Designing a helical minibinder against an ASCH domain

This site poses a mixed chemical problem. Its strands and loops place greasy side chains beside charged ones and exposed backbone, so a binder must cover the nonpolar surface without leaving polar groups short of partners. The target is an ASCH domain-containing protein from the Chlorella clade, and the binder is a helical protein of 92 residues. All structures and outcomes here are computed predictions, not measurements.

Target sequence: MEARAGGQAAAPPVRFALECKRQWAVRILSGEKSLECRRYPPPEELAGHKVWLLAAGGEEGVPSFGDSIPAGASGGELVGWVLFDGAVEWHTAEAFNADAAQHCVPPDSPYAFPASGGDTGPVYGWRVAASCRLPQPLPVPAMQRLVRSVYQAVS

Starting binder: MSRERRRIIRELVGEMEDMNEIFDEFMEEAETEEAKEKLAELFVEFFFEVDEKTDRRDVTLEDAREFIEEIREEMEREIEEVREEDRRRRRR

The predicted pose of the binder on its target:
Amino acid sequence: MEARAGGQAAAPPVRFALECKRQWAVRILSGEKSLECRRYPPPEELAGHKVWLLAAGGEEGVPSFGDSIPAGASGGELVGWVLFDGAVEWHTAEAFNADAAQHCVPPDSPYAFPASGGDTGPVYGWRVAASCRLPQPLPVPAMQRLVRSVYQAVS
Amino acid sequence: MSRERRRIIRELVGEMEDMNEIFDEFMEEAETEEAKEKLAELFVEFFFEVDEKTDRRDVTLEDAREFIEEIREEMEREIEEVREEDRRRRRR
């Protein structure tokens, strides 16, 4: 911090990021939401690593980014990081809705437990063990898709 | 995750929560746009420098505490300078 580099040289490498709609990212970072709901379990690569939240706009359930994200891409920003520690598995809507205070997802959300009559589960609640909000959002760095909505640093 | 790394993370989160509260207060107090911009730059630099220095596998809890304290002390000097300049420009 002694060198006044204008902030551009200070950012640590972002190793992993999770694309997350902004309203849910805010709730994770405030501590209000302690379970992040996904249709897949947390990839093993994330264990023990800070996972940056890449807050995105747009329609819920619709990805904002492709397989490759260029540095400074529009449509998203870094807002903080999360440490995940395992996941809850829900196999019924009843079990899912019983944890609503922790996941904050209402039953009619596209992120809620699927309706009966089709693909009925499981849904995974990634446990938030710790989180840290940035004082100000920052531009997204260059990243490459690891799996689904999870991105990793270009190495 | 090791017990020591959990303690480092808890220390980091607590410090960042404190600094984010302070940041919000100073942003409400600041009247000039220059002060707001400088405060935002300083607090983001603090966040990343602390995060970088504590996010290494060879860092002990004692190391992390020392890094946080050193960075905080330097930051506090810079923050006070920004606040003094903001007060000065308001009285002009």

At the start, the binder's first helix lays I9, L12, M16 and F23 along the target's W81, L83, C132 and P135, while binder N20 and D24 engage target R133. From the second helix, F47 and F48 lie around the target's W52 and L134, and D51 and D55 pair with target K50. Each step mutates the running best, initially this design, and is compared with it.

The first step, F23->W with E45->R, ranks far lower. The tryptophan covers the target's P135 and Q136 just as phenylalanine does, and R45 finds no lasting partner. Binder R5 now approaches target K50, so charge repulsion may contribute.

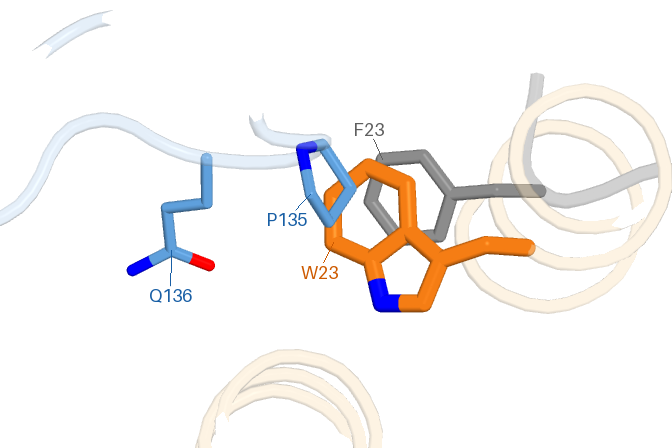
F23->W beside target P135 and Q136, with the old side chain gray, the new one orange and target residues blue. Each close-up shows one of several predicted models, with close polar atoms joined by dashes; some don't hold up in repeat predictions, and the text doesn't count them.

F43->M with D51->E is predicted to weaken binding greatly. Beforehand, F43 rests on target P135, and D51 forms both a salt bridge to target K50 and a hydrogen bond to target W81. The variant has no reliable pose. Glutamate keeps the charge, but its extra carbon may spoil that double fit.

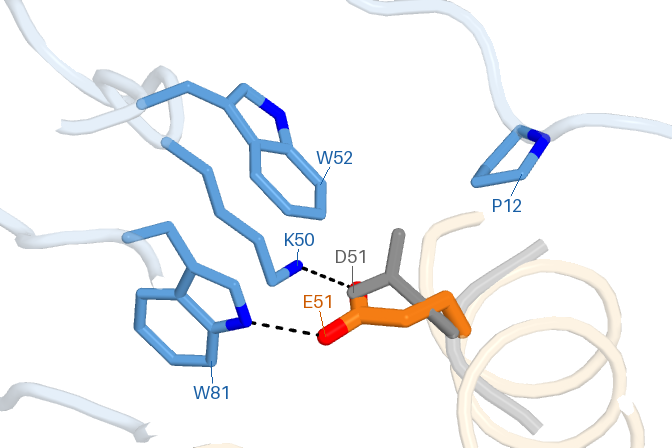
D51->E near target K50, W52 and W81.

Combining D51->R with E78->A also ranks far lower, again without a dependable pose. Binder E78 has no steady contact to lose, so the likelier cause is a positive arginine replacing the partner of the target's positive K50.

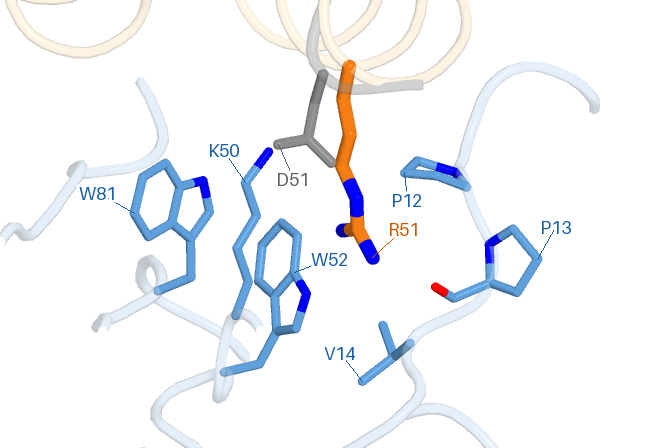
D51->R laid onto the earlier pose, near target K50, W52 and W81.

With I9->T and E49->K, the rank is about unchanged, and the starting design stays. Threonine only grazes target L83 and A130, whereas isoleucine sits against W81 and L83. The new K49 brushes target E2, and binder D55 loses its salt bridge, at no clear net cost.

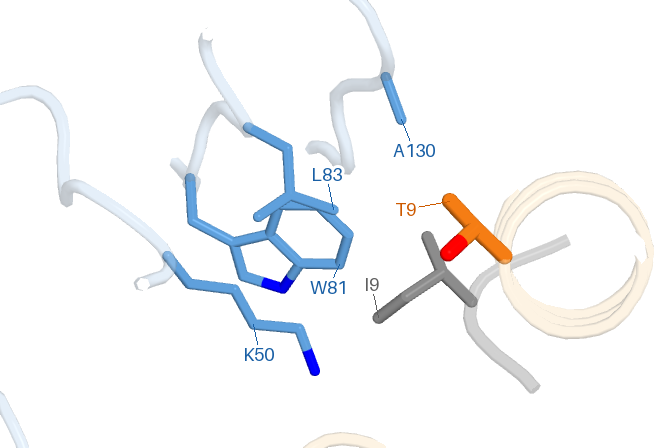
I9->T near target W81, L83 and A130.

E52->A with T54->V ranks far higher and becomes the running best. Binder position 52 stays off the interface, but V54 now rests against the target's K50 and W81, where threonine has no steady contact. Exchanging a hydroxyl for a methyl plausibly suits the tryptophan ring and the lysine's hydrocarbon stem. The pose also shifts: binder V13 takes over from L12 on target W81, R57 hydrogen-bonds to the backbone of target G48, and N20 leaves target R133.

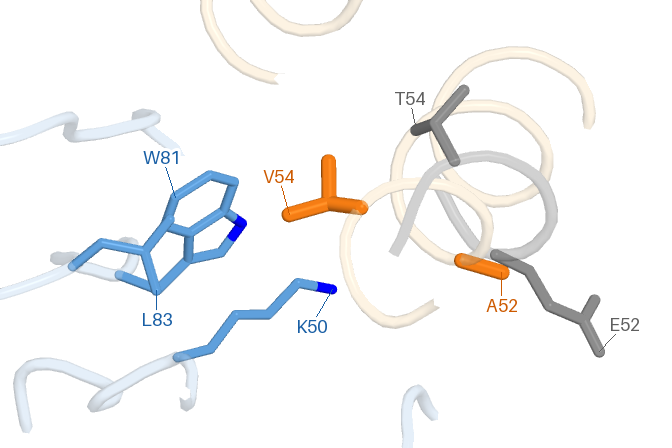
T54->V and E52->A, with the old binder laid onto the new pose, near target K50, W81 and L83.

The step R6->Y, E45->L and E49->W leaves predicted binding much the same and is not kept. Position 6 trades a salt bridge with target D85 for packing and a backbone hydrogen bond at target A129. L45 skims target A9, and W49 lies on target R4 and Q8. The pose moves, and contacts lost elsewhere may offset these gains.

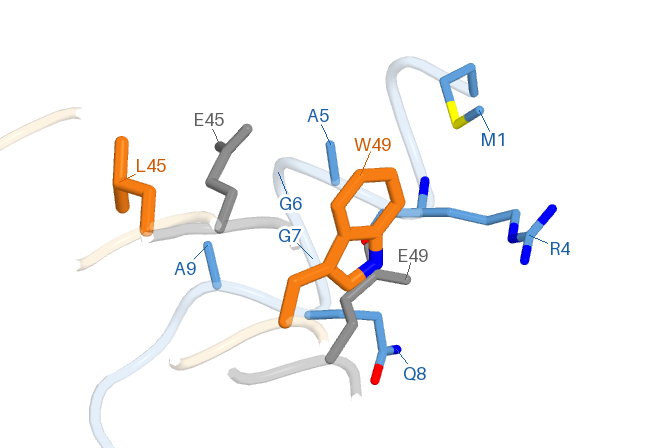
E49->W and E45->L beside target R4, Q8 and A9.

Together, K38->R, F47->M and R57->K rank far lower. Phenylalanine 47 spans the target's C132, L134 and P135, while methionine reaches only P135, suggesting that this patch prefers a broad ring. However, K57 also loses the hydrogen bond to target G48, which may share the blame. Position 38 has no steady contact either way.

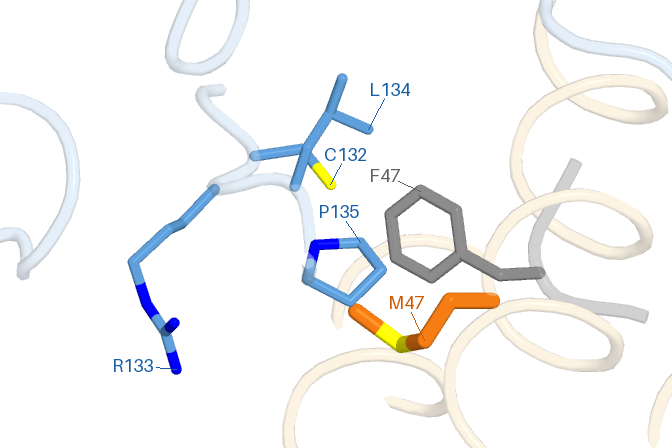
F47->M against target C132, L134 and P135.

V44->L, F46->K and F47->W are predicted to strengthen binding, and all three enter the running best. W47 extends the ring's reach to the target's W52 and R133 and hydrogen-bonds to the R133 backbone, which phenylalanine's side chain cannot do. L44 newly meets target M1 and P135, while position 46 stays out of contact. In the shifted pose, binder V13 reaches target C132 and N20 returns to target R133.

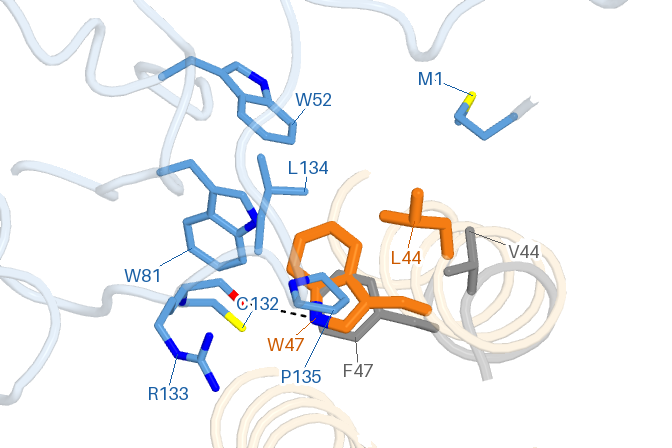
F47->W and V44->L among target M1, W52, C132, R133 and P135.

Pairing M19->L with W47->F ranks lower. Neither residue at binder position 19 holds onto the target, whereas F47 gives up target W52 and the backbone hydrogen bond. Binder V13 also slips off target C132. This points to the tryptophan as a source of the previous gain.

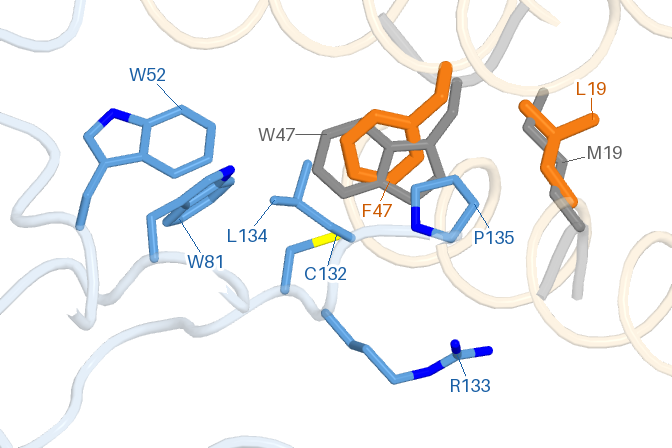
W47->F and M19->L, with target W52, C132, R133 and P135.

Predicted binding weakens with M1->Q and V13->S. The binder's M1 has only a glancing contact with target A129 to lose. Valine 13 bridges target W81 and C132, but serine keeps only W81, probably being too small and polar to fill that space.

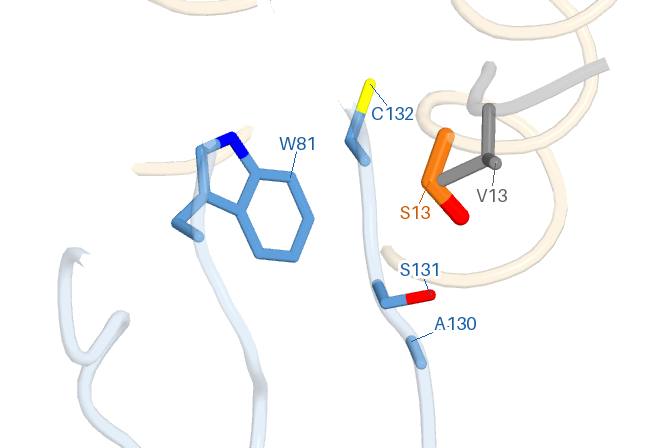
V13->S beside target W81 and C132.

I9->E, V13->D and E41->I rank far lower and yield no trustworthy pose. Binder E41 only brushes the target's first residues, but I9 covers target L83 and V13 covers W81 and C132. Placing two carboxylates on that nonpolar surface would strip them of water with little compensation.

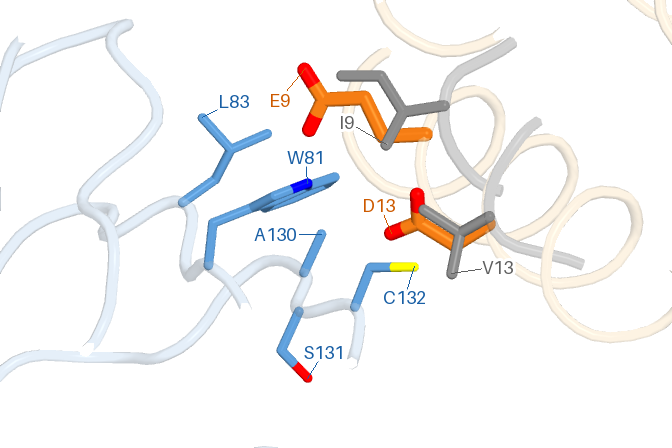
V13->D and I9->E laid onto the earlier pose, near target W81, L83 and C132.

For F23->L with L44->V, the rank holds roughly level and the running best stands. L23 loses target Q136 and just grazes P135, while V44 keeps P135 but loses target M1. Smaller nonpolar residues seem tolerable here.

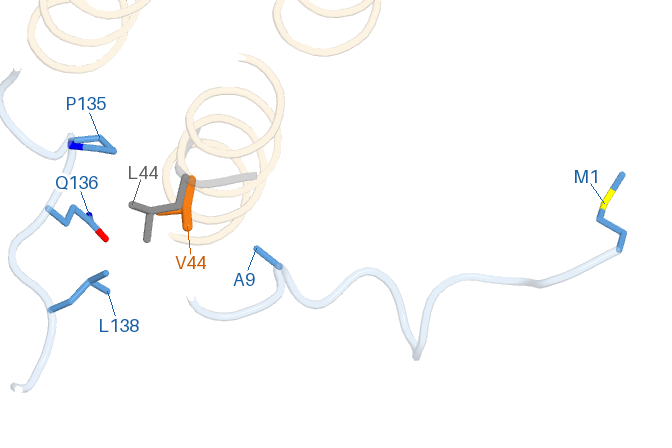
L44->V near target M1 and P135.

The combination M1->Q, M16->I and N20->D is predicted to weaken binding sharply. Q1 has no steady contact, and I16 still meets target C132. D20 gains a salt bridge to target R133 but loses asparagine's packing and backbone hydrogen bond there. Binder I9, V13 and F23 each lose a contact too, suggesting that the first helix sits less well.

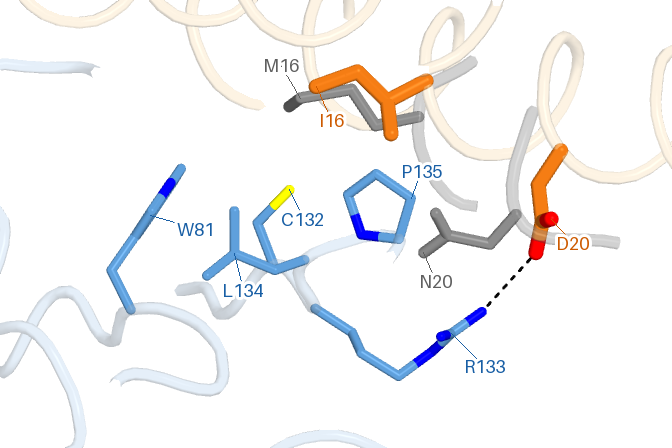
N20->D and M16->I beside target C132 and R133.

L44->K with W47->F ranks lower. Lysine leaves the target's M1 and P135 for A9, and F47 lacks both target W52 and the R133 hydrogen bond. Both returns to phenylalanine thus rank lower, though each comes with another mutation.

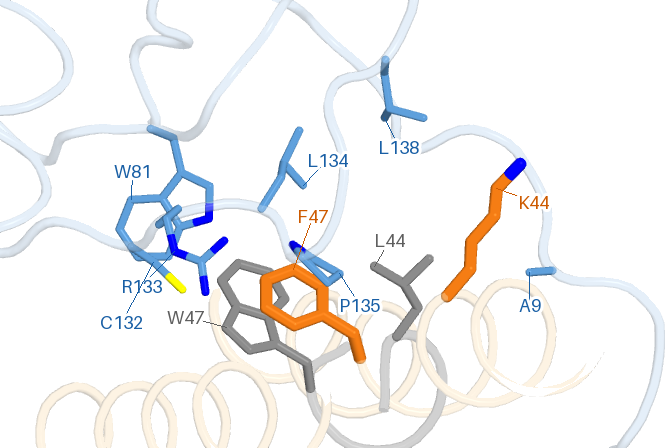
W47->F and L44->K near target A9, C132, R133 and P135.

A large drop in rank follows V13->Y with V54->K, and the pose becomes uncertain. Both valines normally touch target W81. Tyrosine may be too bulky for that space, and lysine would bring positive charge close to target K50.

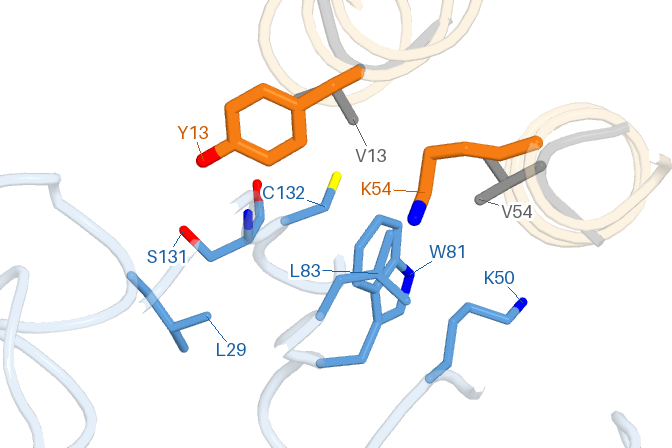
V13->Y and V54->K laid onto the earlier pose, near target K50, W81 and C132.

F43->M with V54->Y ranks far lower. M43 settles on target P135, which F43 now only skims, and Y54 touches target K50 as well as W81. Yet binder I9, V13 and F23 lose contacts, so the larger ring may prop the binder away from the surface.

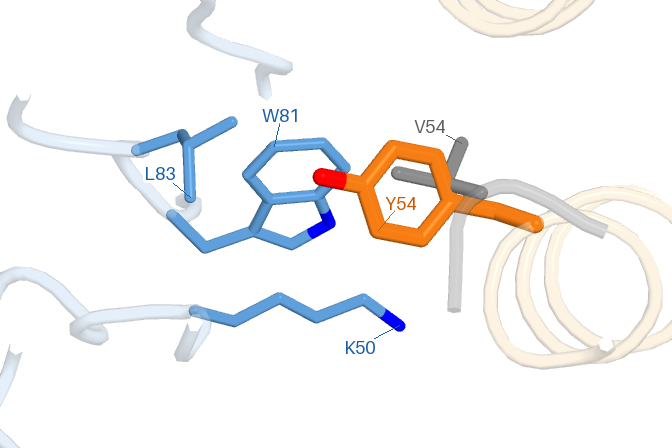
V54->Y against target K50 and W81.

I9->V, F23->H and D24->L make little difference to predicted binding and are not carried forward. V9 still covers target L83, H23 scarcely reaches target P135, and L24 forfeits the salt bridge to target R133. A new hydrogen bond from binder E17 to the R133 backbone may compensate.

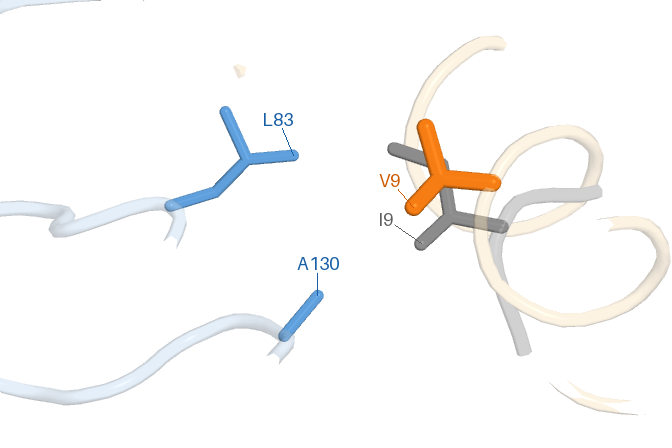
I9->V beside target L83 and A130.

N20->I, E41->R and L44->V rank far lower. Isoleucine's side chain cannot hydrogen-bond to the backbone of target R133 and hardly touches that residue. R41 loses a faint contact, V44 merely brushes target A9, and binder F23 and D24 lose their partners. Since L44->V is tolerated earlier, position 20 is the stronger suspect, although R41 is not excluded.

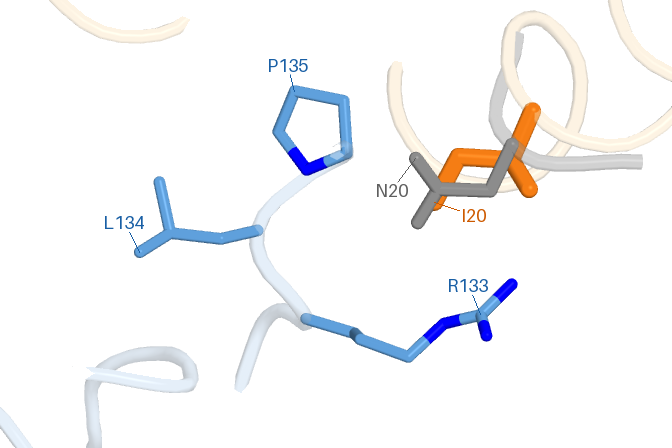
N20->I near target R133, L134 and P135.

The best design overall carries V44->L, F46->K, F47->W, E52->A and T54->V. It ranks far higher than the start, and its interface is predicted with confidence.

Final binder: MSRERRRIIRELVGEMEDMNEIFDEFMEEAETEEAKEKLAELFLEKWFEVDAKVDRRDVTLEDAREFIEEIREEMEREIEEVREEDRRRRRR

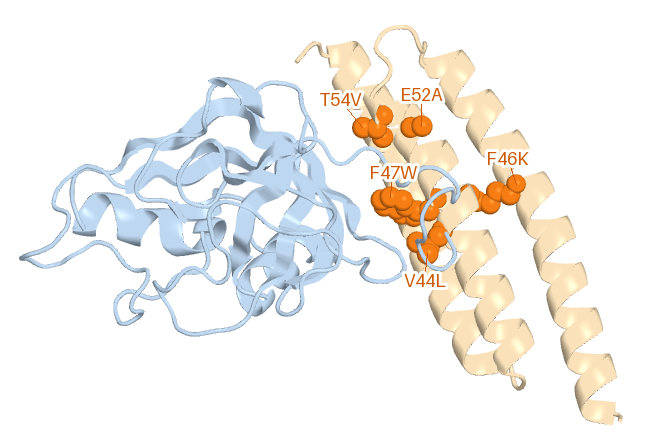
The final complex, with the target pale blue, the binder pale orange and side chains changed from the start as orange spheres.

Because the mutations come in groups, preferences at single positions are inferences. The predictions favor compact nonpolar residues around the target's W81, L83 and C132, especially valines at binder positions 13 and 54, supported by I9 and M16. They favor tryptophan at binder position 47, covering the target's W52 and C132 through P135 while hydrogen-bonding to the backbone, with F48 packed alongside. The favored polar anchors are binder D51, serving target K50 and W81, and binder N20, holding the backbone of target R133.

Binder positions 9, 23 and 44 appear to accept smaller residues, and the salt bridges from R6 and D24 seem replaceable. The predictions argue against charge or bulk at positions 13 and 54, positive residues facing target K50, a smaller side chain at 47, and replacing D51 or N20, even with a close chemical relative.